# Fitting a nanobody to a Thermococcaceae phosphoesterase

How do you grip a surface where a greasy methionine sits beside positively charged arginines? A binder must cover the nonpolar side chain without stranding the charges away from water or a partner. That is the problem at this site on a phosphoesterase from Thermococcaceae.

Target sequence: MLIGVLSDTHFPKAYFPDRVLRFFEEKKVKYIIHAGDITEKQLLDLLESVAPVIAVKGNADRIDLPEEETLKVQGKLILVLHGHNFLSLDTQNLTYKALEEDADILIFGHTHRPYYNKITAMGKEVVLLNPGSPTLPRMSEPTVAILNVGRDIDVTFHVVWKI

Starting nanobody: QVQLQESGGGLVQAGGSLRLSCAVSGSSFSKLDVGWYRQAPGKQREFVASILANGDTGYRDSVKGRFTISRDNAKNTVYLQMNSLKPEDTAVYYCNAEKSILGFPLGGDDYWGQGTQVTVSS

Predicted complex (target, then binder):
């Protein structure tokens, strides 16, 4: 099952490239996950035209969204949060948060940087994923991610001007 | 508090090399992520290369294999070695720094240098 993942779009302050919408549509993603800092509802409406959207509230958001969301697909539990509520946003804190919620995958944003790690802790394997930002990247190219959930969990990063 | 100073830009023929330097002062250099960006006239500023406090590096695809980023913690300096330069590498090159906690920018504060011109003639 393919899921489109993006974060930290800061729309309309930052321009959102239409090619991201076409890319998710061409991939036939089943869901789109937005890990926060959106910031206007118009962007959510554009994403919804492609697939059902799961979105969480980032520190820059004023729209009514949950702080965290969960999605269960293919027997895997996905936890989505932005990350701005951690006093220290690090691998240990993210891993412990995922373990507390029995999540197989934790998707976060806030840093504007693509990040992927697979960590085994307490006898459980946890995937940590930040898609980066398609509009305002930090120390990286502008990216989105494709999450493929099945027997295995696979993540690919896609540079916006290459899609 | 943190100050960045770029140097090493100039005019070079295509296929030539330059080494840019970013000298960092004012804060704990060993805890900074440092990156290079560039901006050509009429274009948006774009990412070139980064080196994290832990030594991990990242590159824009168009410069992979030609450019090498490195850091010298003893000199509080980050270098960008640019080989096999092409006319499309012509731009003002900027150094950028931010505090590193899993790549998390604390408070959103980052620091920029003034830029150094790189011109690659055919």
């Amino acid at each position: 099952m393919l899921i489109g993942v993006l974060s930290d779009t800061h729309f309309p302050k930052a321009y959102f490239p239409d090619r991201v919408l076409r890319f998710f549509e061409e991939k036939k993603v089943k869901y789109i996950i937005h890990a926060g800092d959106i910031t206007e509802k118009q962007l959510l409406d554009l994403l919804e035209s492609v697939a059902p959207v799961i979105a969480v509230k980032g520190n820059a958001d004023r729209i009514d969204l949950p702080e965290e969301e969960t999605l269960k697909v293919q027997g895997k539990l996905i936890l989505v949060l932005h990350g701005h509520n951690f006093l220290s946003l690090d691998t240990q804190n993210l891993t412990y948060k995922a373990l507390e919620e029995d999540a197989d995958i934790l998707i976060f944003g806030h840093t504007h940087r693509p990040y992927y790690n697979k960590i085994t802790a307490m006898g459980k394997e946890v995937v940590l994923l930040n898609p980066g930002s398609p509009t305002l990247p930090r120390m990286s190219e502008p990216t989105v991610a494709i999450l493929n959930v099945g027997r295995d969990i696979d993540v690919t990063f896609h540079v916006v001007w290459k899609i | 508090q943190v100050q960045l100073q770029e140097s090493g830009g100039g005019l070079v023929q295509a296929g030539g090399s330059l080494r840019l330097s970013c000298a960092v002062s004012g804060s704990s250099f060993s805890k900074l992520d440092v990156g290079w960006y560039r901006q050509a006239p009429g274009k948006q500023r774009e990412f070139v290369a980064s080196i994290l406090a832990n030594g991990d590096t990242g590159y824009r695809d168009s410069v992979k294999g030609r450019f090498t980023i490195s850091r010298d913690n003893a000199k509080n300096t980050v270098y960008l070695q640019m080989n096999s330069l092409k006319p499309e590498d012509t731009a003002v090159y900027y150094c950028n720094a931010e505090k590193s906690i899993l790549g998390f920018p604390l408070g959103g504060d980052d620091y920029w240098g003034q830029g150094t011109q790189v011109t690659v003639s055919s």

None of these binders has been made or assayed, so structures and outcomes alike are computed. Numbering runs sequentially along each chain, not by an antibody scheme.

At the start, framework Y37 and CDR2 S50 hydrogen-bond to the backbone of target M139. D33 in CDR1 forms a salt bridge with target R113, and E98 in CDR3 with target R138. Each round alters the current lead, meaning the best design so far.

## Round 1: S50R/G58N/L106M

Q: Does S50R/G58N/L106M leave binding unchanged?

A: No, predicted binding goes up, and this becomes the current lead. In CDR2, R50 keeps serine's hydrogen bond and packing with target M139, while N58 finds no lasting partner. In CDR3, M106 now grazes target H110. These small differences do not explain the gain.

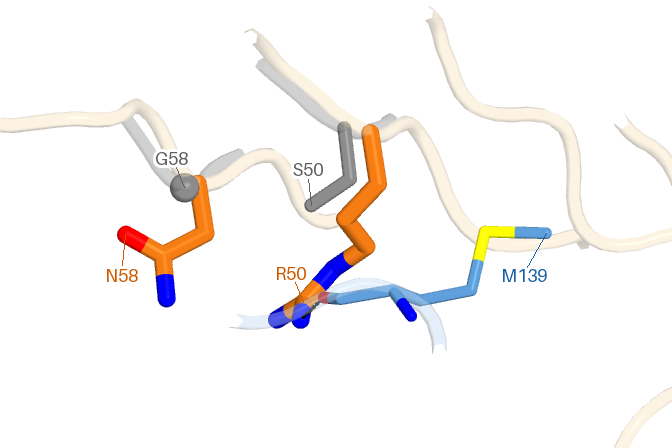
S50R and G58N near target M139, with old side chains gray, new ones orange and target residues blue. Only one of the repeated predictions is pictured each time, with dashes for its possible hydrogen bonds; some don't hold up in repeat predictions, and the text doesn't count them.

## Round 2: R50H/L102Q/G103T/F104L

Q: Is R50H/L102Q/G103T/F104L enhancing, neutral or detrimental for affinity?

A: Strongly detrimental, by prediction. H50 preserves the contacts with target M139. In CDR3, Q102 loosens leucine's packing against target D90, T103 brushes target T91 and Y115, and L104 rests against target L89, D90 and Y115. Touching more residues does not guarantee improvement, and the set is dropped.

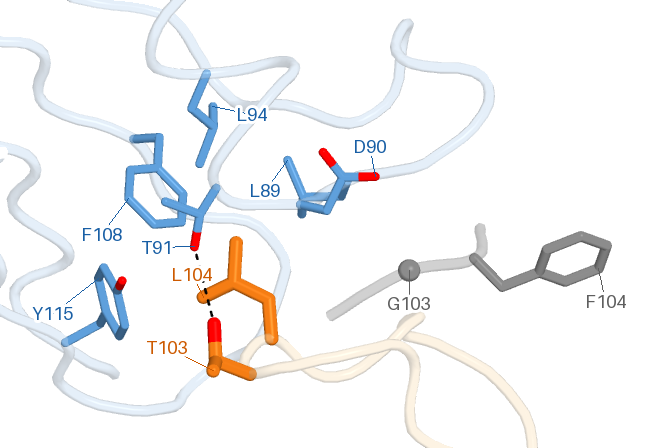
F104L and G103T near target L89, D90, T91 and Y115, with the old binder overlaid on the new pose.

## Round 3: A97W

Q: Were the binder to carry A97W, how would it fare?

A: Likely far worse than the current lead, which stays. A97 in CDR3 only skims target M139, and with tryptophan the binder cannot be placed reliably. The large ring may be hard to accommodate among these particular neighbours.

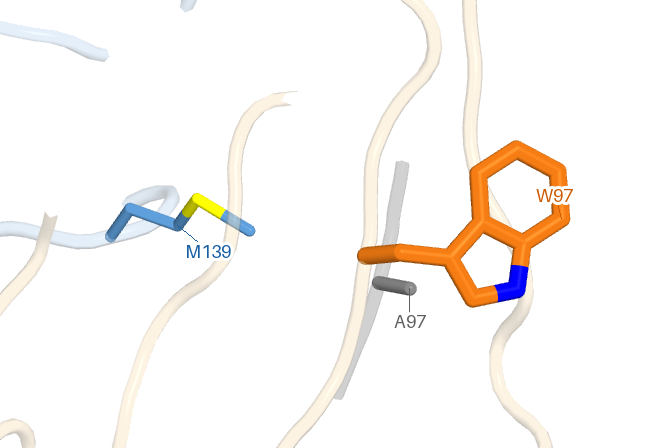
A97W beside target M139.

## Round 4: D33Y

Q: Does D33Y leave binding unchanged?

A: No, modelled binding falls sharply, so D33 remains. This CDR1 aspartate pairs with target R113 and lies against target M139, whereas the variant has no dependable pose. Exchanging a compact anion for a neutral ring probably deprives the arginine of a partner.

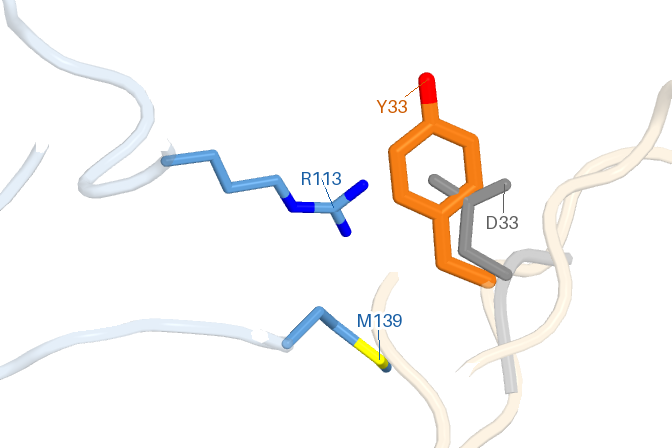
D33Y overlaid on the earlier pose, with target R113 and M139.

## Round 5: G35L/E98T/M106S

Q: How would you classify G35L/E98T/M106S: enhancing, neutral or detrimental?

A: Severely detrimental to predicted affinity, and discarded. In the current lead, E98 bridges target R113 and R138, while G35 in CDR1 grazes target M139 and M106 grazes target H110. The variant's placement is uncertain. Lost charge at 98 and crowding at 35 are both plausible causes.

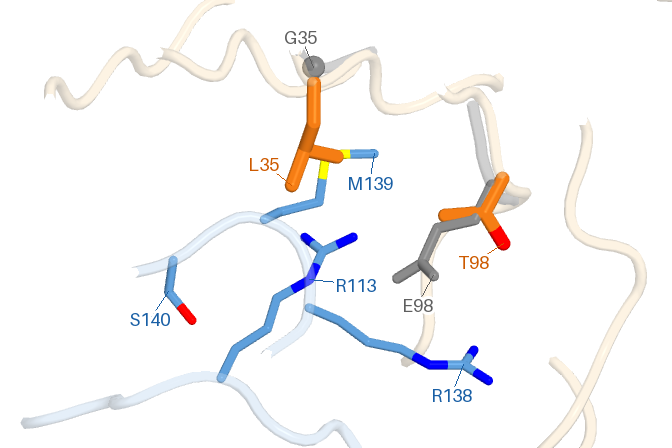
E98T and G35L overlaid on the earlier pose, with target R113, R138, M139 and S140.

## Round 6: R50H

Q: How would a binder carrying only R50H compare with the current lead?

A: Likely worse, so R50 stays. Histidine keeps both the hydrogen bond and the packing with target M139, and M106 even gains a backbone hydrogen bond to target H110. The contacts leave this decline unexplained.

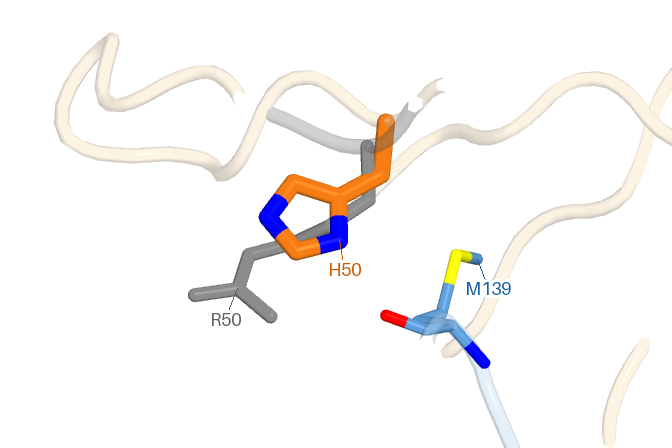
R50H beside target M139.

## Round 7: E98Y/I101V/M106N

Q: Is binding the same after E98Y/I101V/M106N?

A: No, predicted binding drops steeply, and these CDR3 changes are set aside. No convincing complex emerges. I101 and M106 make only glancing contact with target L89 and H110, so suspicion falls on losing E98, whose salt bridges tyrosine cannot replace.

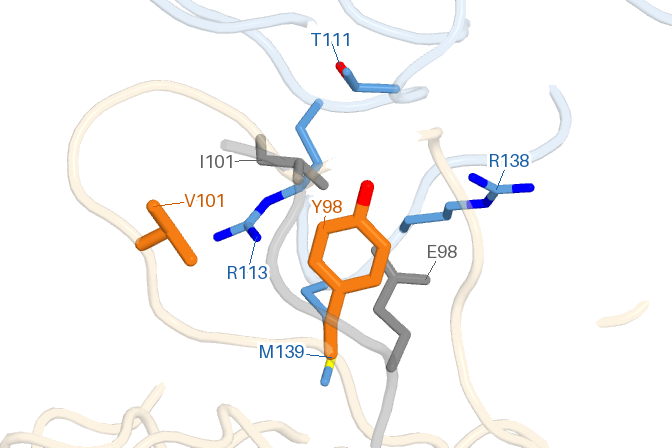
E98Y and I101V with target T111, R113, R138 and M139.

## Round 8: G35E

Q: Is G35E enhancing, neutral or detrimental?

A: Highly detrimental in the model, so glycine is kept. G35 lies at the edge of target M139, and with glutamate the binder finds no settled position. An acid might seem suited to this arginine-bearing loop, but there is probably too little room here.

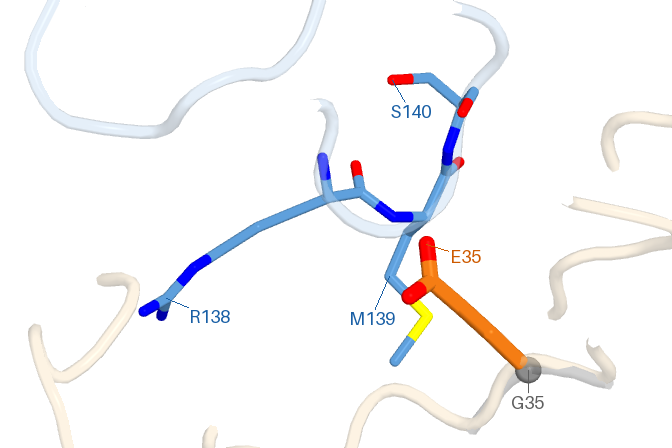
G35E overlaid on the earlier pose, with target R138, M139 and S140.

## Round 9: N96D/A97R/L102V/G103I

Q: Were CDR3 to carry N96D/A97R/L102V/G103I, how would the binder fare?

A: Likely much worse than the current lead, which stands. Beforehand, N96 and A97 brush target M139, L102 leans on target D90, and G103 has no regular partner. Afterwards the pose is unreliable. Repulsion between R97 and the target's arginines is one possibility among several.

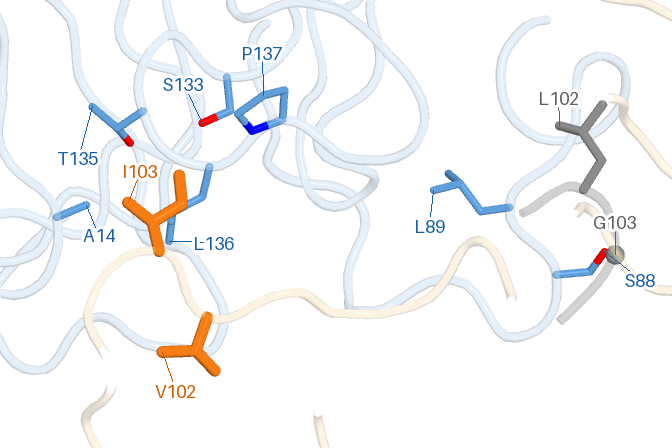
G103I and L102V overlaid on the earlier pose, with target residues including A14, L89 and P137.

## Round 10: A97S

Q: Does A97S leave binding unchanged?

A: Yes, predicted binding is about the same, and the current lead keeps alanine. Either small residue at this CDR3 position just reaches target M139, so the added hydroxyl seems to bring neither benefit nor cost.

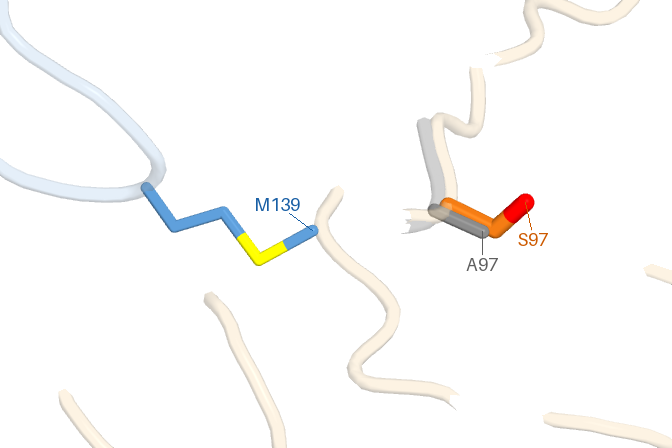
A97S beside target M139.

## Round 11: N96W/E98I/I101T

Q: Would you call N96W/E98I/I101T enhancing, neutral or detrimental?

A: Very detrimental to computed affinity, and not retained. N96 and I101 lightly touch target M139 and L89, and the variant yields no trustworthy pose for comparison. Isoleucine cannot reproduce the salt bridges of E98, though tryptophan's bulk at 96 could also matter.

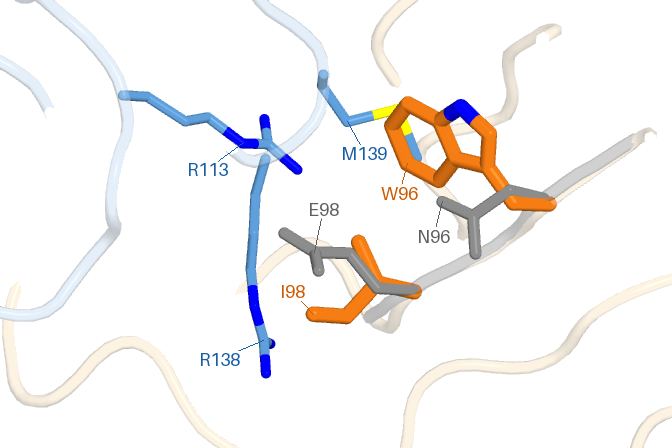
E98I and N96W overlaid on the earlier pose, with target R113, R138 and M139.

## Round 12: D33G/G35A/L102P/M106L

Q: How would the binder fare with D33G/G35A/L102P/M106L?

A: Likely worse, so the current lead holds. A35 packs more fully against target M139, but G33 gives up the salt bridge to target R113. P102 and L106 lose touch with target D90 and H110. One extra methyl group apparently cannot repay those losses.

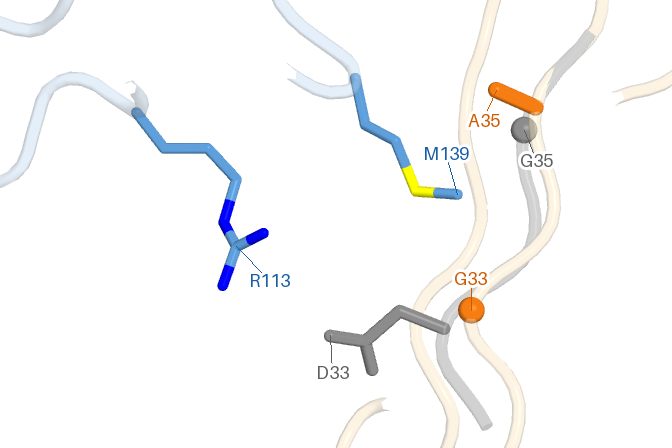
D33G and G35A with target R113 and M139.

## Round 13: R50P/F104M/P105N

Q: Does binding hold steady with R50P/F104M/P105N?

A: No, it is predicted to fall a long way, and the set is rejected. In the current lead, R50 hydrogen-bonds to target M139, F104 skims target L89, and P105 has no persistent contact. The variant's pose is unresolved. Proline, lacking a backbone NH, may disturb the strand at 50.

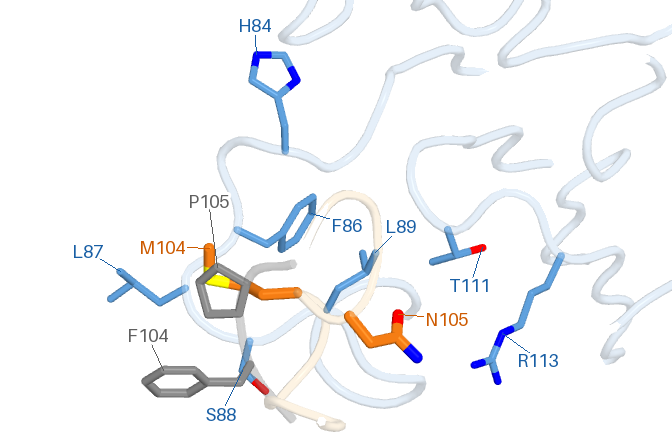
F104M and P105N overlaid on the earlier pose, with target residues including L89, T111 and R113.

## Round 14: R50S/A97W/E98D/I101K

Q: Is R50S/A97W/E98D/I101K enhancing, neutral or detrimental?

A: Enhancing, by prediction, and all four changes enter the current lead. S50 maintains the contacts with target M139, and the shorter D98 still bridges target R113 and R138. W97 gains a backbone hydrogen bond to target R138, while K101 loses isoleucine's slight contact with target L89. In the framework, Q44 now meets target Y15, and F47 and D61 engage target E141.

Recall that A97W alone is predicted to be far worse. Smaller side chains at 50 and 98 may make room for it, although no variant isolates that effect.

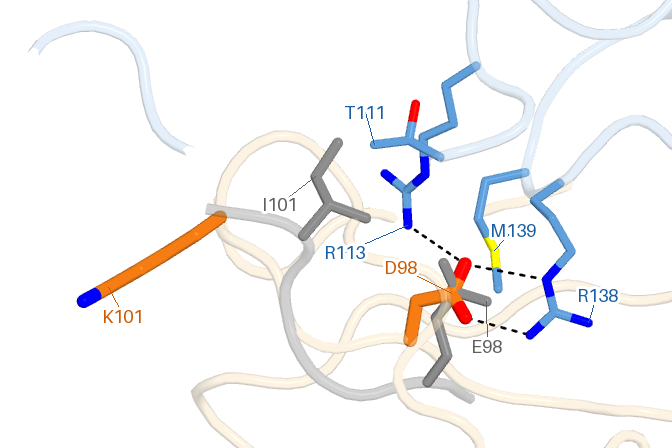
E98D and I101K with target T111, R113, R138 and M139.

## Round 15: D98Y/F104I/D110T

Q: Were the binder to carry D98Y/F104I/D110T, how would it compare?

A: Likely far worse, leaving the current lead in place. These CDR3 changes remove the acid bridging target R113 and R138, the ring against target L89, and another acid grazing target R138. No credible pose results, perhaps because too little negative charge faces the arginines.

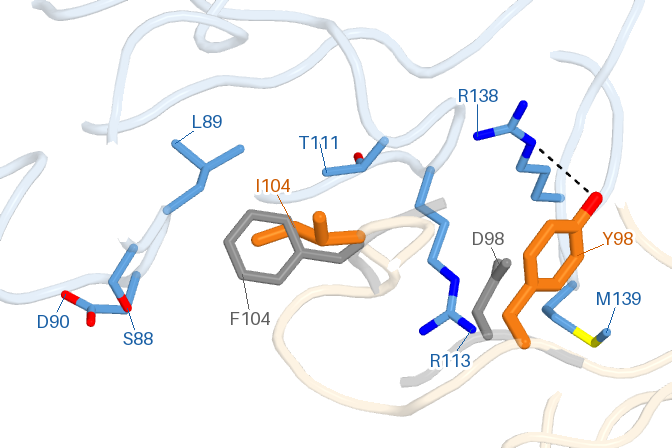
D98Y and F104I with target residues including L89, R113, R138 and M139.

## Round 16: G107P

Q: Does G107P leave binding unchanged?

A: No, modelled binding goes up, and P107 joins the current lead. Glycine makes no stable contact, whereas proline nestles against target R138, as D98 now does too. F104 gains a backbone-to-backbone hydrogen bond with target L89 and packing against target T111. In exchange, P105 leaves target T111 and D33 loses packing against target R113. Proline restricts the backbone, so it may hold CDR3 in a suitable shape.

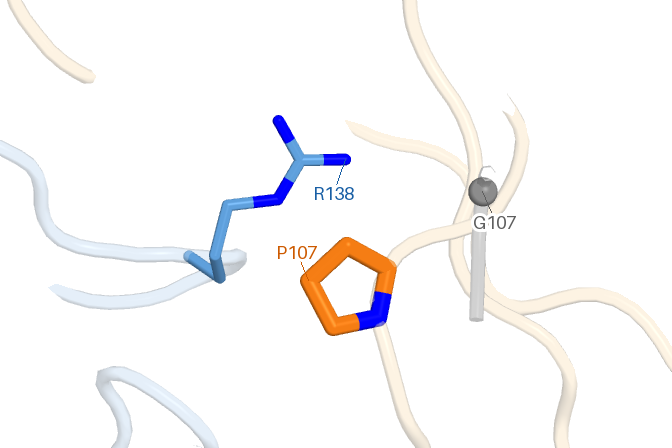
G107P beside target R138.

## Round 17: V34L/N96L/F104W

Q: How would you classify V34L/N96L/F104W: enhancing, neutral or detrimental?

A: Strongly detrimental to expected affinity, and not adopted. V34 in CDR1 and N96 in CDR3 only brush the target around M139, but F104 now fits among target L89, D90, F108, T111 and Y115. Tryptophan may overfill that space, though with three changes and an uncertain pose the cause stays open.

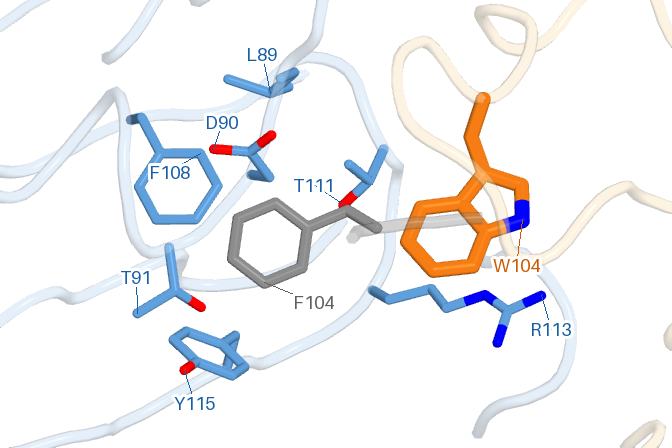
F104W overlaid on the earlier pose, with target residues including L89, F108, T111 and Y115.

## Round 18: L52E

Q: How would a binder carrying L52E fare?

A: Likely worse than the current lead, so leucine stays in CDR2. Glutamate gains a salt bridge to target R113 but surrenders the packing against target M139, which D33 also loses. That arginine already has acidic partners, so another is probably worth less than covering the methionine.

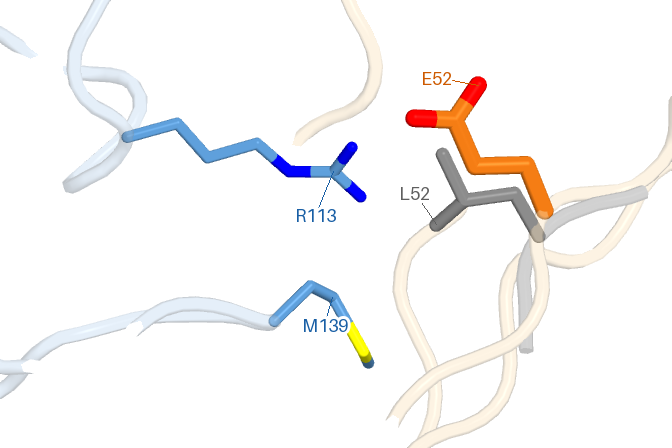
L52E with target R113 and M139.

## What this target wants

The best design overall comes from round 16 and is predicted to bind far better than the start. It carries G58N/A97W/E98D/I101K/L106M/G107P, with position 50 back at serine.

Final sequence: QVQLQESGGGLVQAGGSLRLSCAVSGSSFSKLDVGWYRQAPGKQREFVASILANGDTNYRDSVKGRFTISRDNAKNTVYLQMNSLKPEDTAVYYCNWDKSKLGFPMPGDDYWGQGTQVTVSS

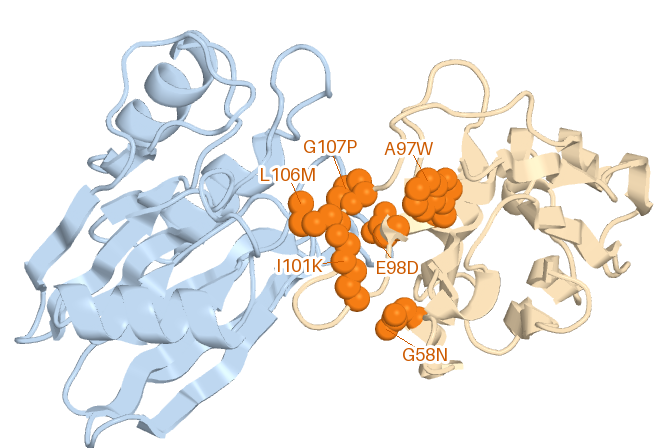
The whole final complex, with the target pale blue, the binder pale orange and side chains that differ from the start as orange spheres.

The predictions favor acids at binder positions 33 and 98, facing target R113 and, for 98, target R138 as well. Glutamate or aspartate serves at 98, and every variant lacking an acid there fares far worse, though each carries other changes.

Around target M139, they favor nonpolar cover from F47 and L52, with Y37, S50 and N58 hydrogen-bonding to its backbone. In CDR3, they favor proline at 107 against target R138 and phenylalanine at 104 beside target L89 and Y115, although F104 is never changed alone.

They disfavor large side chains at 35, histidine at 50, and trading the packing of L52 for an extra salt bridge. Tryptophan at 97 is tolerated only alongside other changes, so judge a bulky residue together with its neighbours.